Target sequence: MSSKTITQIVRLGRKTLEESIRDNIRTILLTSRGEVPFRPRFGLGAERLLGGGMQSLDIAYEVADQLSRYEKRIKVRQVVTTEPEPGRREVAIHYEILSTTELQTLTISNQ

Starting minibinder: MRRLLRLLRRAYRVRLRRRDGRRRFAAFNFDSAEEAEEAVEEALSRGLFVVSFTIRGRPYVAIPVR

Backbone model:
């Protein structure tokens, strides 16, 4: 029995809609382009998102573009980028879940 | 929109363009975080996508334009 099979069995637990959306957003933004066969545009990648080489507006554009393509259950309202310390970037995504109108925030950072 | 325009007139405007066909943004810096937060709230109330960031401690708010 492989470790992937054990992990899949453990992940059979039920996720809430909110958890499912947060998990998908993380997957989209942290997957590097080229990792998904036949979807060369899928993903942004941790280095591009958090590595400091992209300007704040370019990050926001890429986040909004990726989420509009691959997570259609939300409306992205705001993207906030900060760099509290040199080399440490945080990106906060404020979004609305369309079916419930609930507002959520997901923050992604490098430590 | 009239309240948003009053807030933006008090800000220094920096227009950012993308030549690759991506959405353009108008970015505005503000003297205080309070003014920037007011602009964010007003823009969000109008359904606009908002980008917030700081450069050298100065707050910026960007909204899409044509």
């Amino acid at each position: 029995m492989s470790s992937k099979t054990i992990t899949q069995i453990v992940r059979l637990g039920r996720k809430t809609l909110e958890e499912s959306i947060r998990d998908n957003i993380r997957t989209i933004l942290l997957t590097s382009r080229g990792e998904v066969p036949f979807r060369p545009r899928f993903g942004l990648g941790a280095e591009r998102l958090l590595g400091g080489g992209m300007q704040s507006l370019d990050i926001a554009y890429e986040v909004a573009d990726q989420l509009s393509r691959y997570e259609k259950r939300i409306k992205v309202r705001q993207v906030v980028t900060t760099e509290p310390e040199p080399g440490r970037r945080e990106v906060a995504i404020h979004y609305e879940i369309l079916s419930t109108t609930e507002l959520q925030t997901l923050t992604i950072s490098n430590q | 929109m009239r309240r948003l325009l009053r807030l933006l007139r008090r800000a220094y405007r920096v227009r950012l363009r993308r030549r690759d066909g991506r959405r353009r943004f108008a970015a505005f810096n503000f003297d205080s975080a309070e003014e920037a937060e007011e602009a964010v709230e007003e823009a969000l109330s109008r359904g606009l996508f908002v980008v917030s960031f700081t450069i050298r401690g100065r707050p910026y708010v960007a909204i899409p334009v044509r």

The target is a GPW/gp25 family protein from an uncultured Rikenella species. The site consists of a helical stretch, Met54 to Ala64, and a neighbouring strand, Lys75 to Thr81. All structures here are models, and each verdict comes from a computed assessment of the interface, with no affinity measured.

The 66-residue binder lays its second strand alongside the target strand, pairing through the backbones of Val50 and Ser52. Just before that strand, its Phe49 lies against target Ala64 and Val76 to Val79. Binder Leu16, Phe25, Val51 and Phe53 gather around target Leu57, while binder Arg18 and Arg22 form salt bridges with target Asp58 and Glu62, respectively.

Mutations are always in the binder. Each mutant is built on and compared with the reference, the best design up to that point, which is initially the starting sequence.

## F53H

F53H is predicted to impair binding severely. In the reference, Phe53 on the binder's second strand rests against target Ser56 and Leu57. With histidine there, the complex cannot be modelled reliably. The more polar ring may be a poor partner for the leucine.

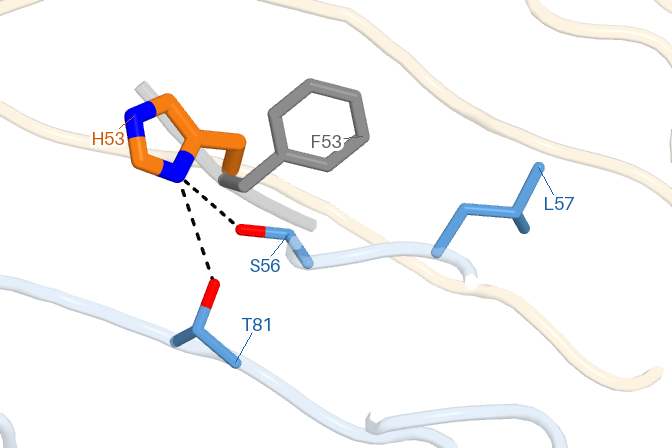
F53H beside target Ser56, Leu57 and Thr81, with the old side chain in gray, the new one in orange and target residues in blue. Only one of the repeated predictions is pictured each time, with dashes for its possible hydrogen bonds; the description keeps to bonds found in a majority of the models.

## R18L/F49L

This pair comes out behind in the prediction. Leucine at loop position 18 loses the salt bridge to target Asp58, and the bridge from binder Arg22 to target Glu62 also disappears. Leu49 reaches only target Val76, where phenylalanine spanned from Ala64 across to Val79. Either the lost charge pairs or the reduced nonpolar coverage could be responsible.

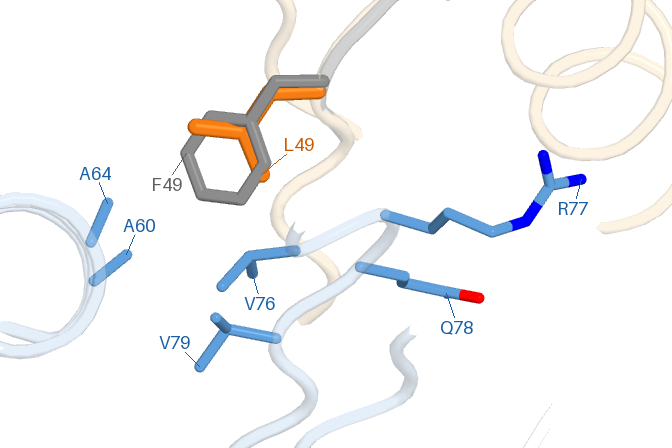
F49L with target Ala60, Ala64 and Val76 to Val79.

## L44D/G47E

L44D/G47E is expected to be a much weaker binder. Leu44, in the binder's second helix, lies against target Arg77, and loop residue Gly47 grazes target Lys75. Acids might seem suited to these basic neighbours, yet no dependable binding pose emerges. Losing leucine's nonpolar surface or glycine's backbone freedom may outweigh any attraction.

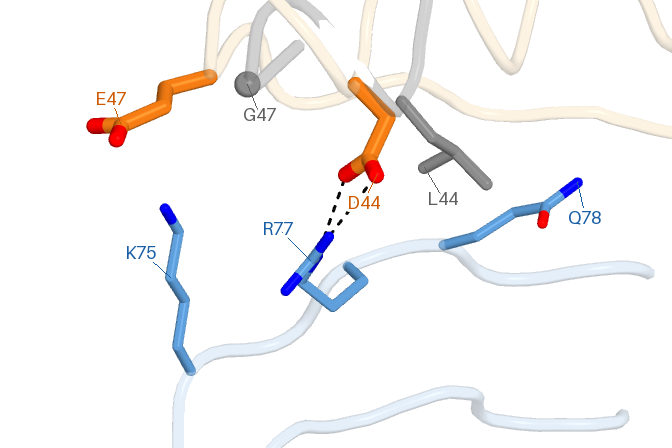
L44D and G47E near target Lys75, Arg77 and Gln78.

## F25L/F53A

F25L/F53A is predicted to improve binding. On the binder's first strand, residue 25 switches from target Leu57 to Tyr61. Ala53 only brushes target Leu57 and Thr81, but new contacts appear nearby: binder Ile55 meets target Gly53 and Met54, and binder Tyr60 also reaches Met54. The Arg22 salt bridge to target Glu62 is lost.

Removing bulk may let the binder settle against the start of the target helix, though neither mutation can be credited alone. This mutant becomes the reference.

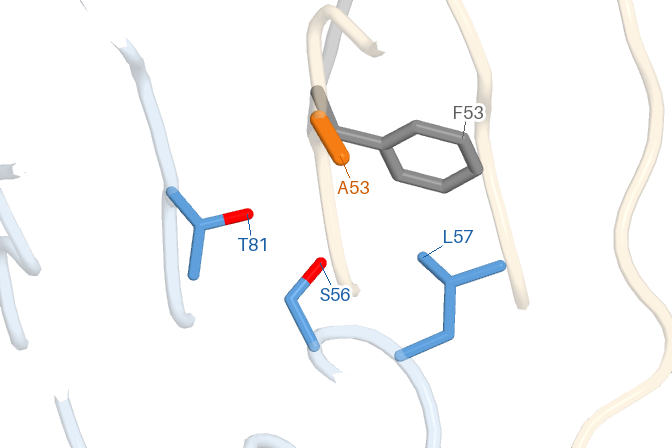
F53A beside target Ser56, Leu57 and Thr81.

## L16I/F49Y

The prediction puts L16I/F49Y far behind, and leaves its placement on the target uncertain. Both loop mutations look conservative. However, isoleucine branches closer to the backbone than Leu16, which touches target Leu57, and tyrosine adds a hydroxyl to the ring lying by target Ala64 and Val76. A snug nonpolar site might reject either change.

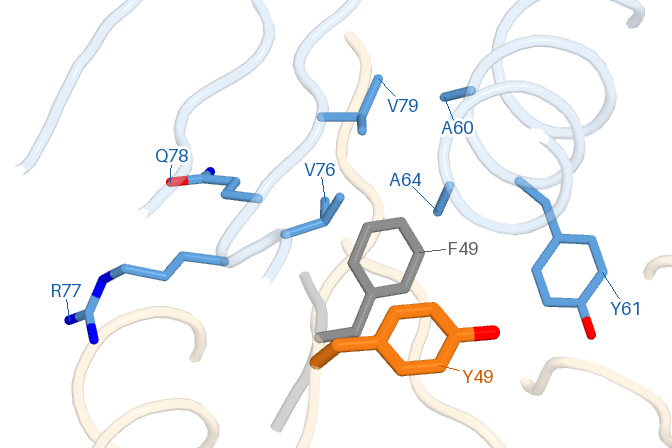
F49Y among target Ala60, Tyr61, Ala64 and Val76 to Val79.

## F49V/Y60F

These mutations are expected to hurt badly, and no reliable complex is obtained. Valine is hydrophobic but probably too short to bridge the target's helix and strand as Phe49 does. Y60F also removes the hydroxyl from the third-strand residue that touches target Met54, so the loss cannot be assigned to one position.

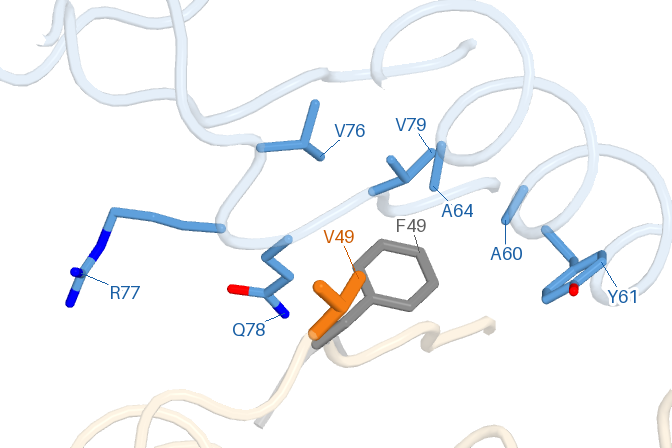
F49V with target Ala60, Tyr61, Ala64 and Val76 to Val79.

## L44A/F49S

L44A/F49S is predicted to be strongly deleterious. In the reference, binder Leu44 covers target Arg77 and Gln78, and Phe49 lies against the same stretch of strand. Shrinking both removes much of the nonpolar surface at this end of the interface, which may be why the mutant finds no convincing pose.

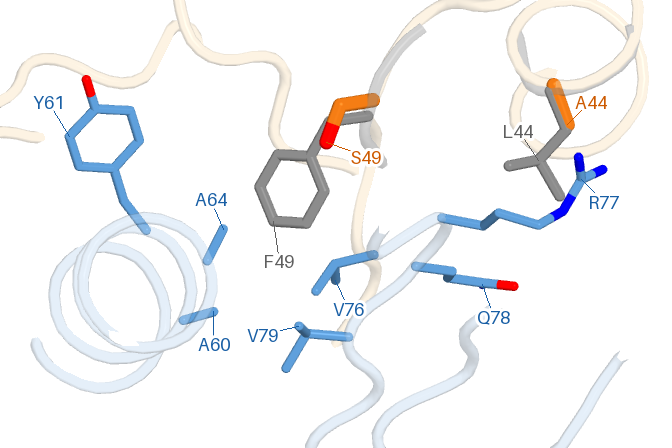
F49S and L44A laid onto the reference pose, near target Ala64 and Val76 to Val79.

## A26S

A26S is predicted to impair binding. Neither alanine nor serine at this first-strand position makes lasting contact with the target, so the contacts do not explain the result.

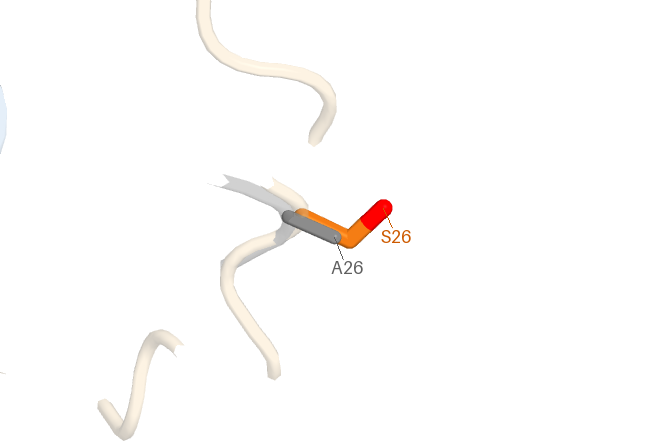
A26S, with no target residue close enough to draw.

## N29R

N29R comes out ahead in the prediction and is carried into the reference. Position 29, also on the first strand, stays clear of the target before and after. The added positive charge has no identified partner there, so any benefit is presumably indirect.

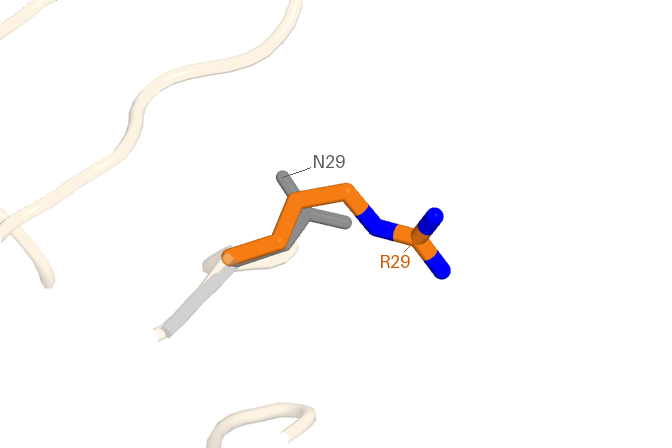
N29R, with no target residue near enough to show.

## V51T

V51T is expected to weaken binding greatly. Threonine keeps valine's contact with target Ala60 and adds a hydrogen bond to the backbone of target Val79. Around it, though, binder Val50 and Ser52 lose their interactions with target Gln78, and binder Ile55 leaves target Leu57.

The two side chains have nearly the same shape, which points to polarity as the problem. A hydroxyl here may disturb the paired strands by more than its hydrogen bond repays.

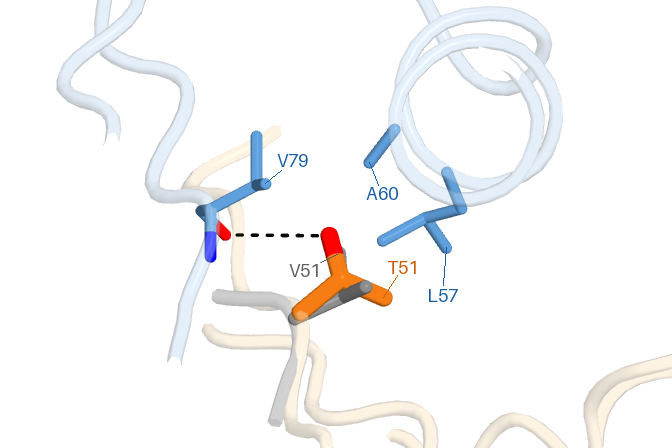
V51T beside target Leu57, Ala60 and Val79.

## A53M

A large loss of binding is predicted for A53M. Methionine presses against target Ser56 and Leu57, which alanine only skims, but binder Ile55 loses target Leu57 and binder Tyr60 loses target Met54. The longer side chain seems to gain local contact by propping its neighbours away from the helix.

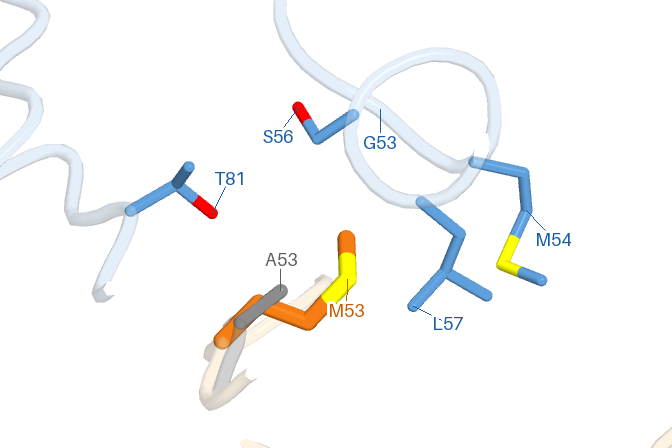
A53M with target Gly53, Met54, Ser56, Leu57 and Thr81.

## L48E/A53F

L48E/A53F falls far behind in the prediction. Loop residue 48 remains at the fringe of target Arg77, with no salt bridge from the new glutamate. The restored Phe53 again meets target Ser56 and Leu57. Meanwhile, binder Thr54 loses its backbone hydrogen bond to target Thr81, Ile55 loses target Gly53, and Leu44 loses target Gln78. This resembles the crowding inferred for methionine, although Glu48 may contribute.

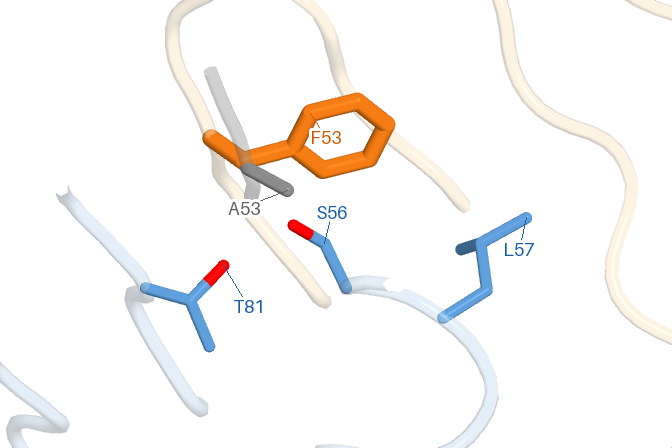
A53F beside target Ser56, Leu57 and Thr81.

## L44F/F49R

This mutant is expected to be a far weaker binder. Arg49 leaves the target strand for the helix, touching Tyr61 and Ala64, forming a salt bridge with Asp65 and hydrogen bonding to Ser68. Phe44 lies against target Lys75 and Arg77.

Despite further new contacts from binder Val40, Val51 and Ala53, binder Val50 loses its backbone hydrogen bonds to target Arg77 and Val79. The added interactions appear to be a poor trade for strand pairing.

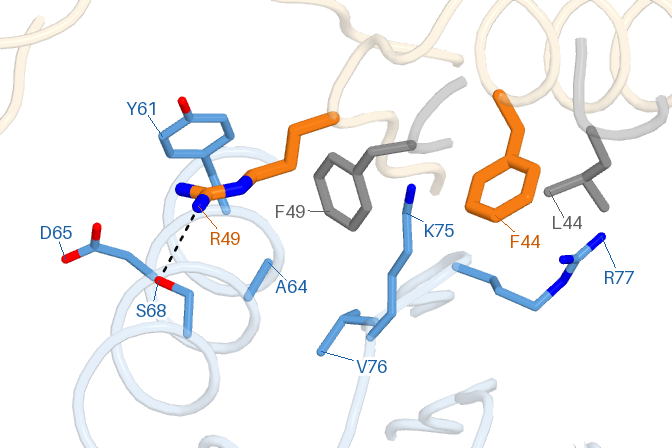
F49R and L44F with target Tyr61, Ala64, Asp65, Ser68 and Lys75 to Arg77.

## V51L

V51L is predicted to be highly deleterious. Leucine extends beyond target Ala60 to Tyr61 and Val79, and binder Arg22 and Ala53 gain contacts too. However, binder Phe49 is drawn away from target Gln78 and Val79, and Ile55 from target Gly53. Even this small increase in size seems to overfill the space and shift the binder.

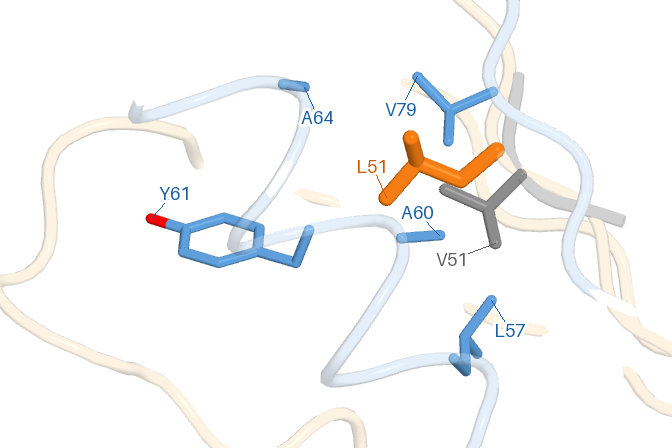
V51L among target Leu57, Ala60, Tyr61, Ala64 and Val79.

## V51L/A53Q

Combining V51L with A53Q is also expected to hurt severely, and no trustworthy pose results. Both second-strand side chains grow toward the target helix, position 51 by Ala60 and position 53 by Ser56 and Leu57. Leu51 is already predicted to be damaging alone, so glutamine's share is unclear.

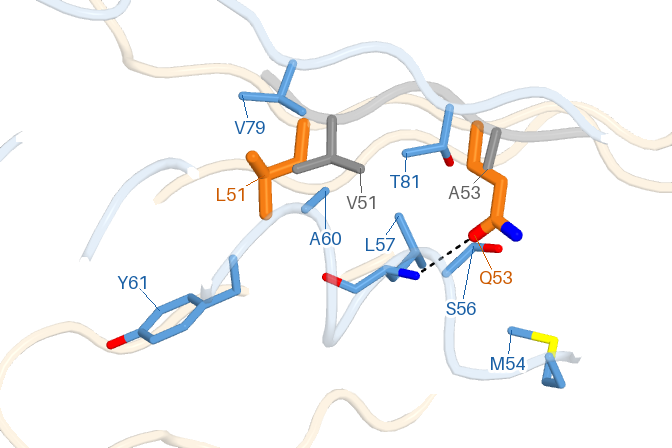
V51L and A53Q near target Ser56, Leu57, Ala60, Val79 and Thr81.

## V40T/R46E

V40T/R46E is expected to help, and it becomes the reference. Both positions are in the binder's second helix. Threonine, like valine, only grazes target Gln78, and residue 46 has no persistent target contact with either charge. Binder Leu44 even loses its contact with target Arg77. The contacts neither explain the gain nor show which mutation supplies it.

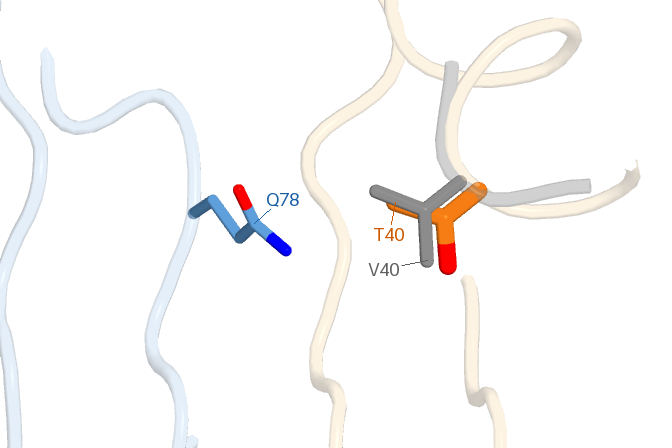
V40T beside target Gln78.

## F49D/A53K

F49D/A53K is predicted to impair binding drastically, with no credible complex. Aspartate replaces the ring that sits by target Ala64, Val76 and Val79, and lysine brings length and charge next to target Leu57. Burying either charge would probably be costly.

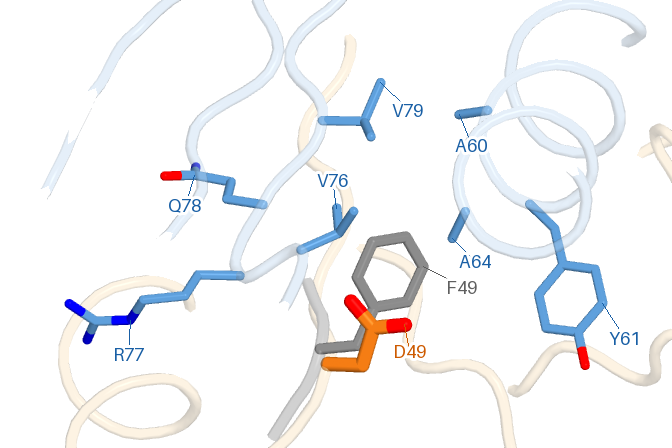
F49D laid onto the reference pose, with target Ala60, Tyr61, Ala64 and Val76 to Val79.

## D20R/A26S

This pair is predicted to be neutral, so the reference stays. Neither loop position 20 nor strand position 26 engages the target before or after, though binder Leu44 regains target Arg77. A26S alone was predicted to hurt in an earlier reference. Arg20 or the intervening mutations may offset it, but the contacts do not settle this.

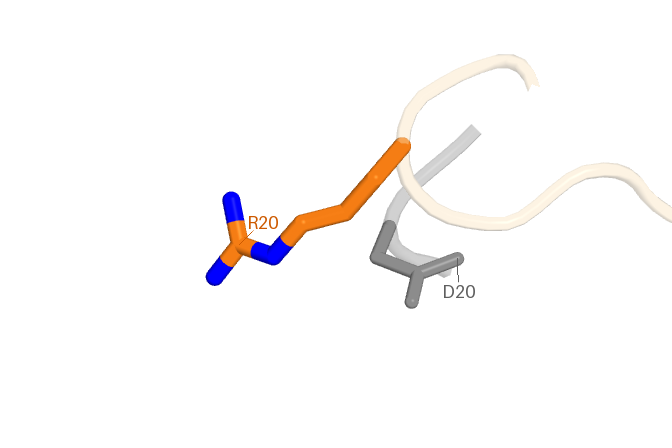
D20R, with no target residue within drawing range.

## R18T/R19M

R18T/R19M comes out about level in the prediction and is not kept. In the reference, binder Arg18 rests on target Tyr61. Threonine gives that up and only skims target Asp58, while Met19 gains a contact with target Glu62 that Arg19 lacked. The changes may cancel, or this loop may contribute little.

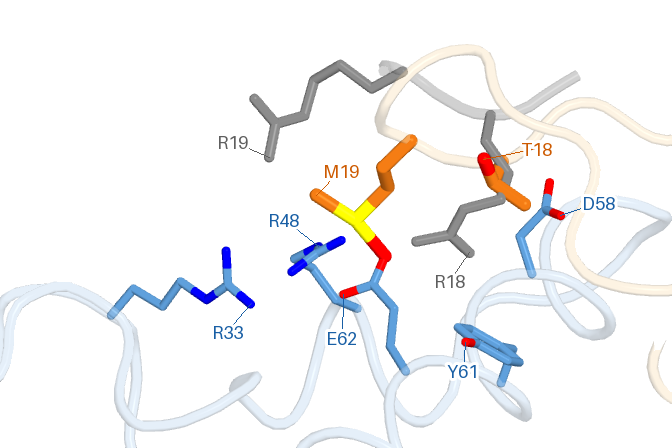
R18T and R19M near target Asp58, Tyr61 and Glu62.

## The final design

The best design overall carries F25L/N29R/V40T/R46E/F53A. It is expected to be a much stronger binder than the starting design, and its interface is modelled with confidence.

Final sequence: MRRLLRLLRRAYRVRLRRRDGRRRLAAFRFDSAEEAEEATEEALSEGLFVVSATIRGRPYVAIPVR

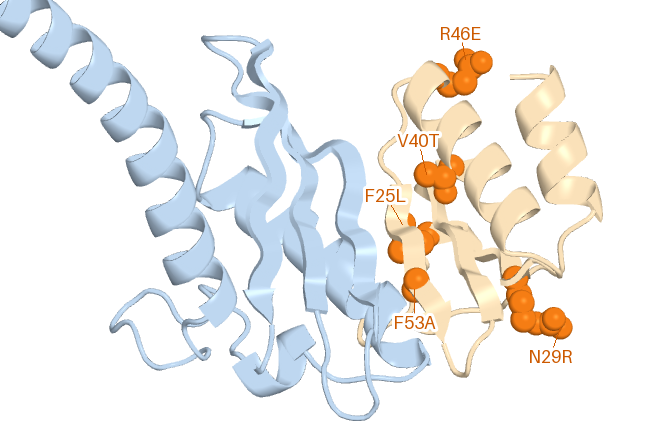
The final complex, with the target in pale blue, the binder in pale orange and side chains that differ from the start as orange spheres.

## What the target wants

The predictions favor a binder that pairs with the target's strand and fits nonpolar side chains closely against its helix. In the final model, binder Val50 pairs with target Arg77 and Val79, Ser52 with Val79 and Thr81, and Thr54 with Thr81. The Ser52 side chain also hydrogen bonds to target Gln78.

On the binder, the favored residue at 49 is phenylalanine, spanning target Ala64 and Val76 to Val79. Every replacement fares worse in the prediction, although each came with a second mutation. Position 51 favors valine against target Leu57 and Ala60, over both the polar threonine and the larger leucine. Position 53 does best as alanine, which appears to let binder Ile55 and Tyr60 reach target Met54 and Leu57. Binder Leu16 on target Leu57, Leu25 on Tyr61 and Leu44 on Gln78 complete the nonpolar packing, though none was tested alone.

The starting salt bridges are absent from the final model, so they seem dispensable. Binder Arg29 and the Thr40/Glu46 pair are favored for reasons the contacts do not reveal. The predictions argue against polar or charged groups at 49, 51 and 53, against extra bulk at 51 and 53, and against any new contact that costs strand pairing or the surrounding packing.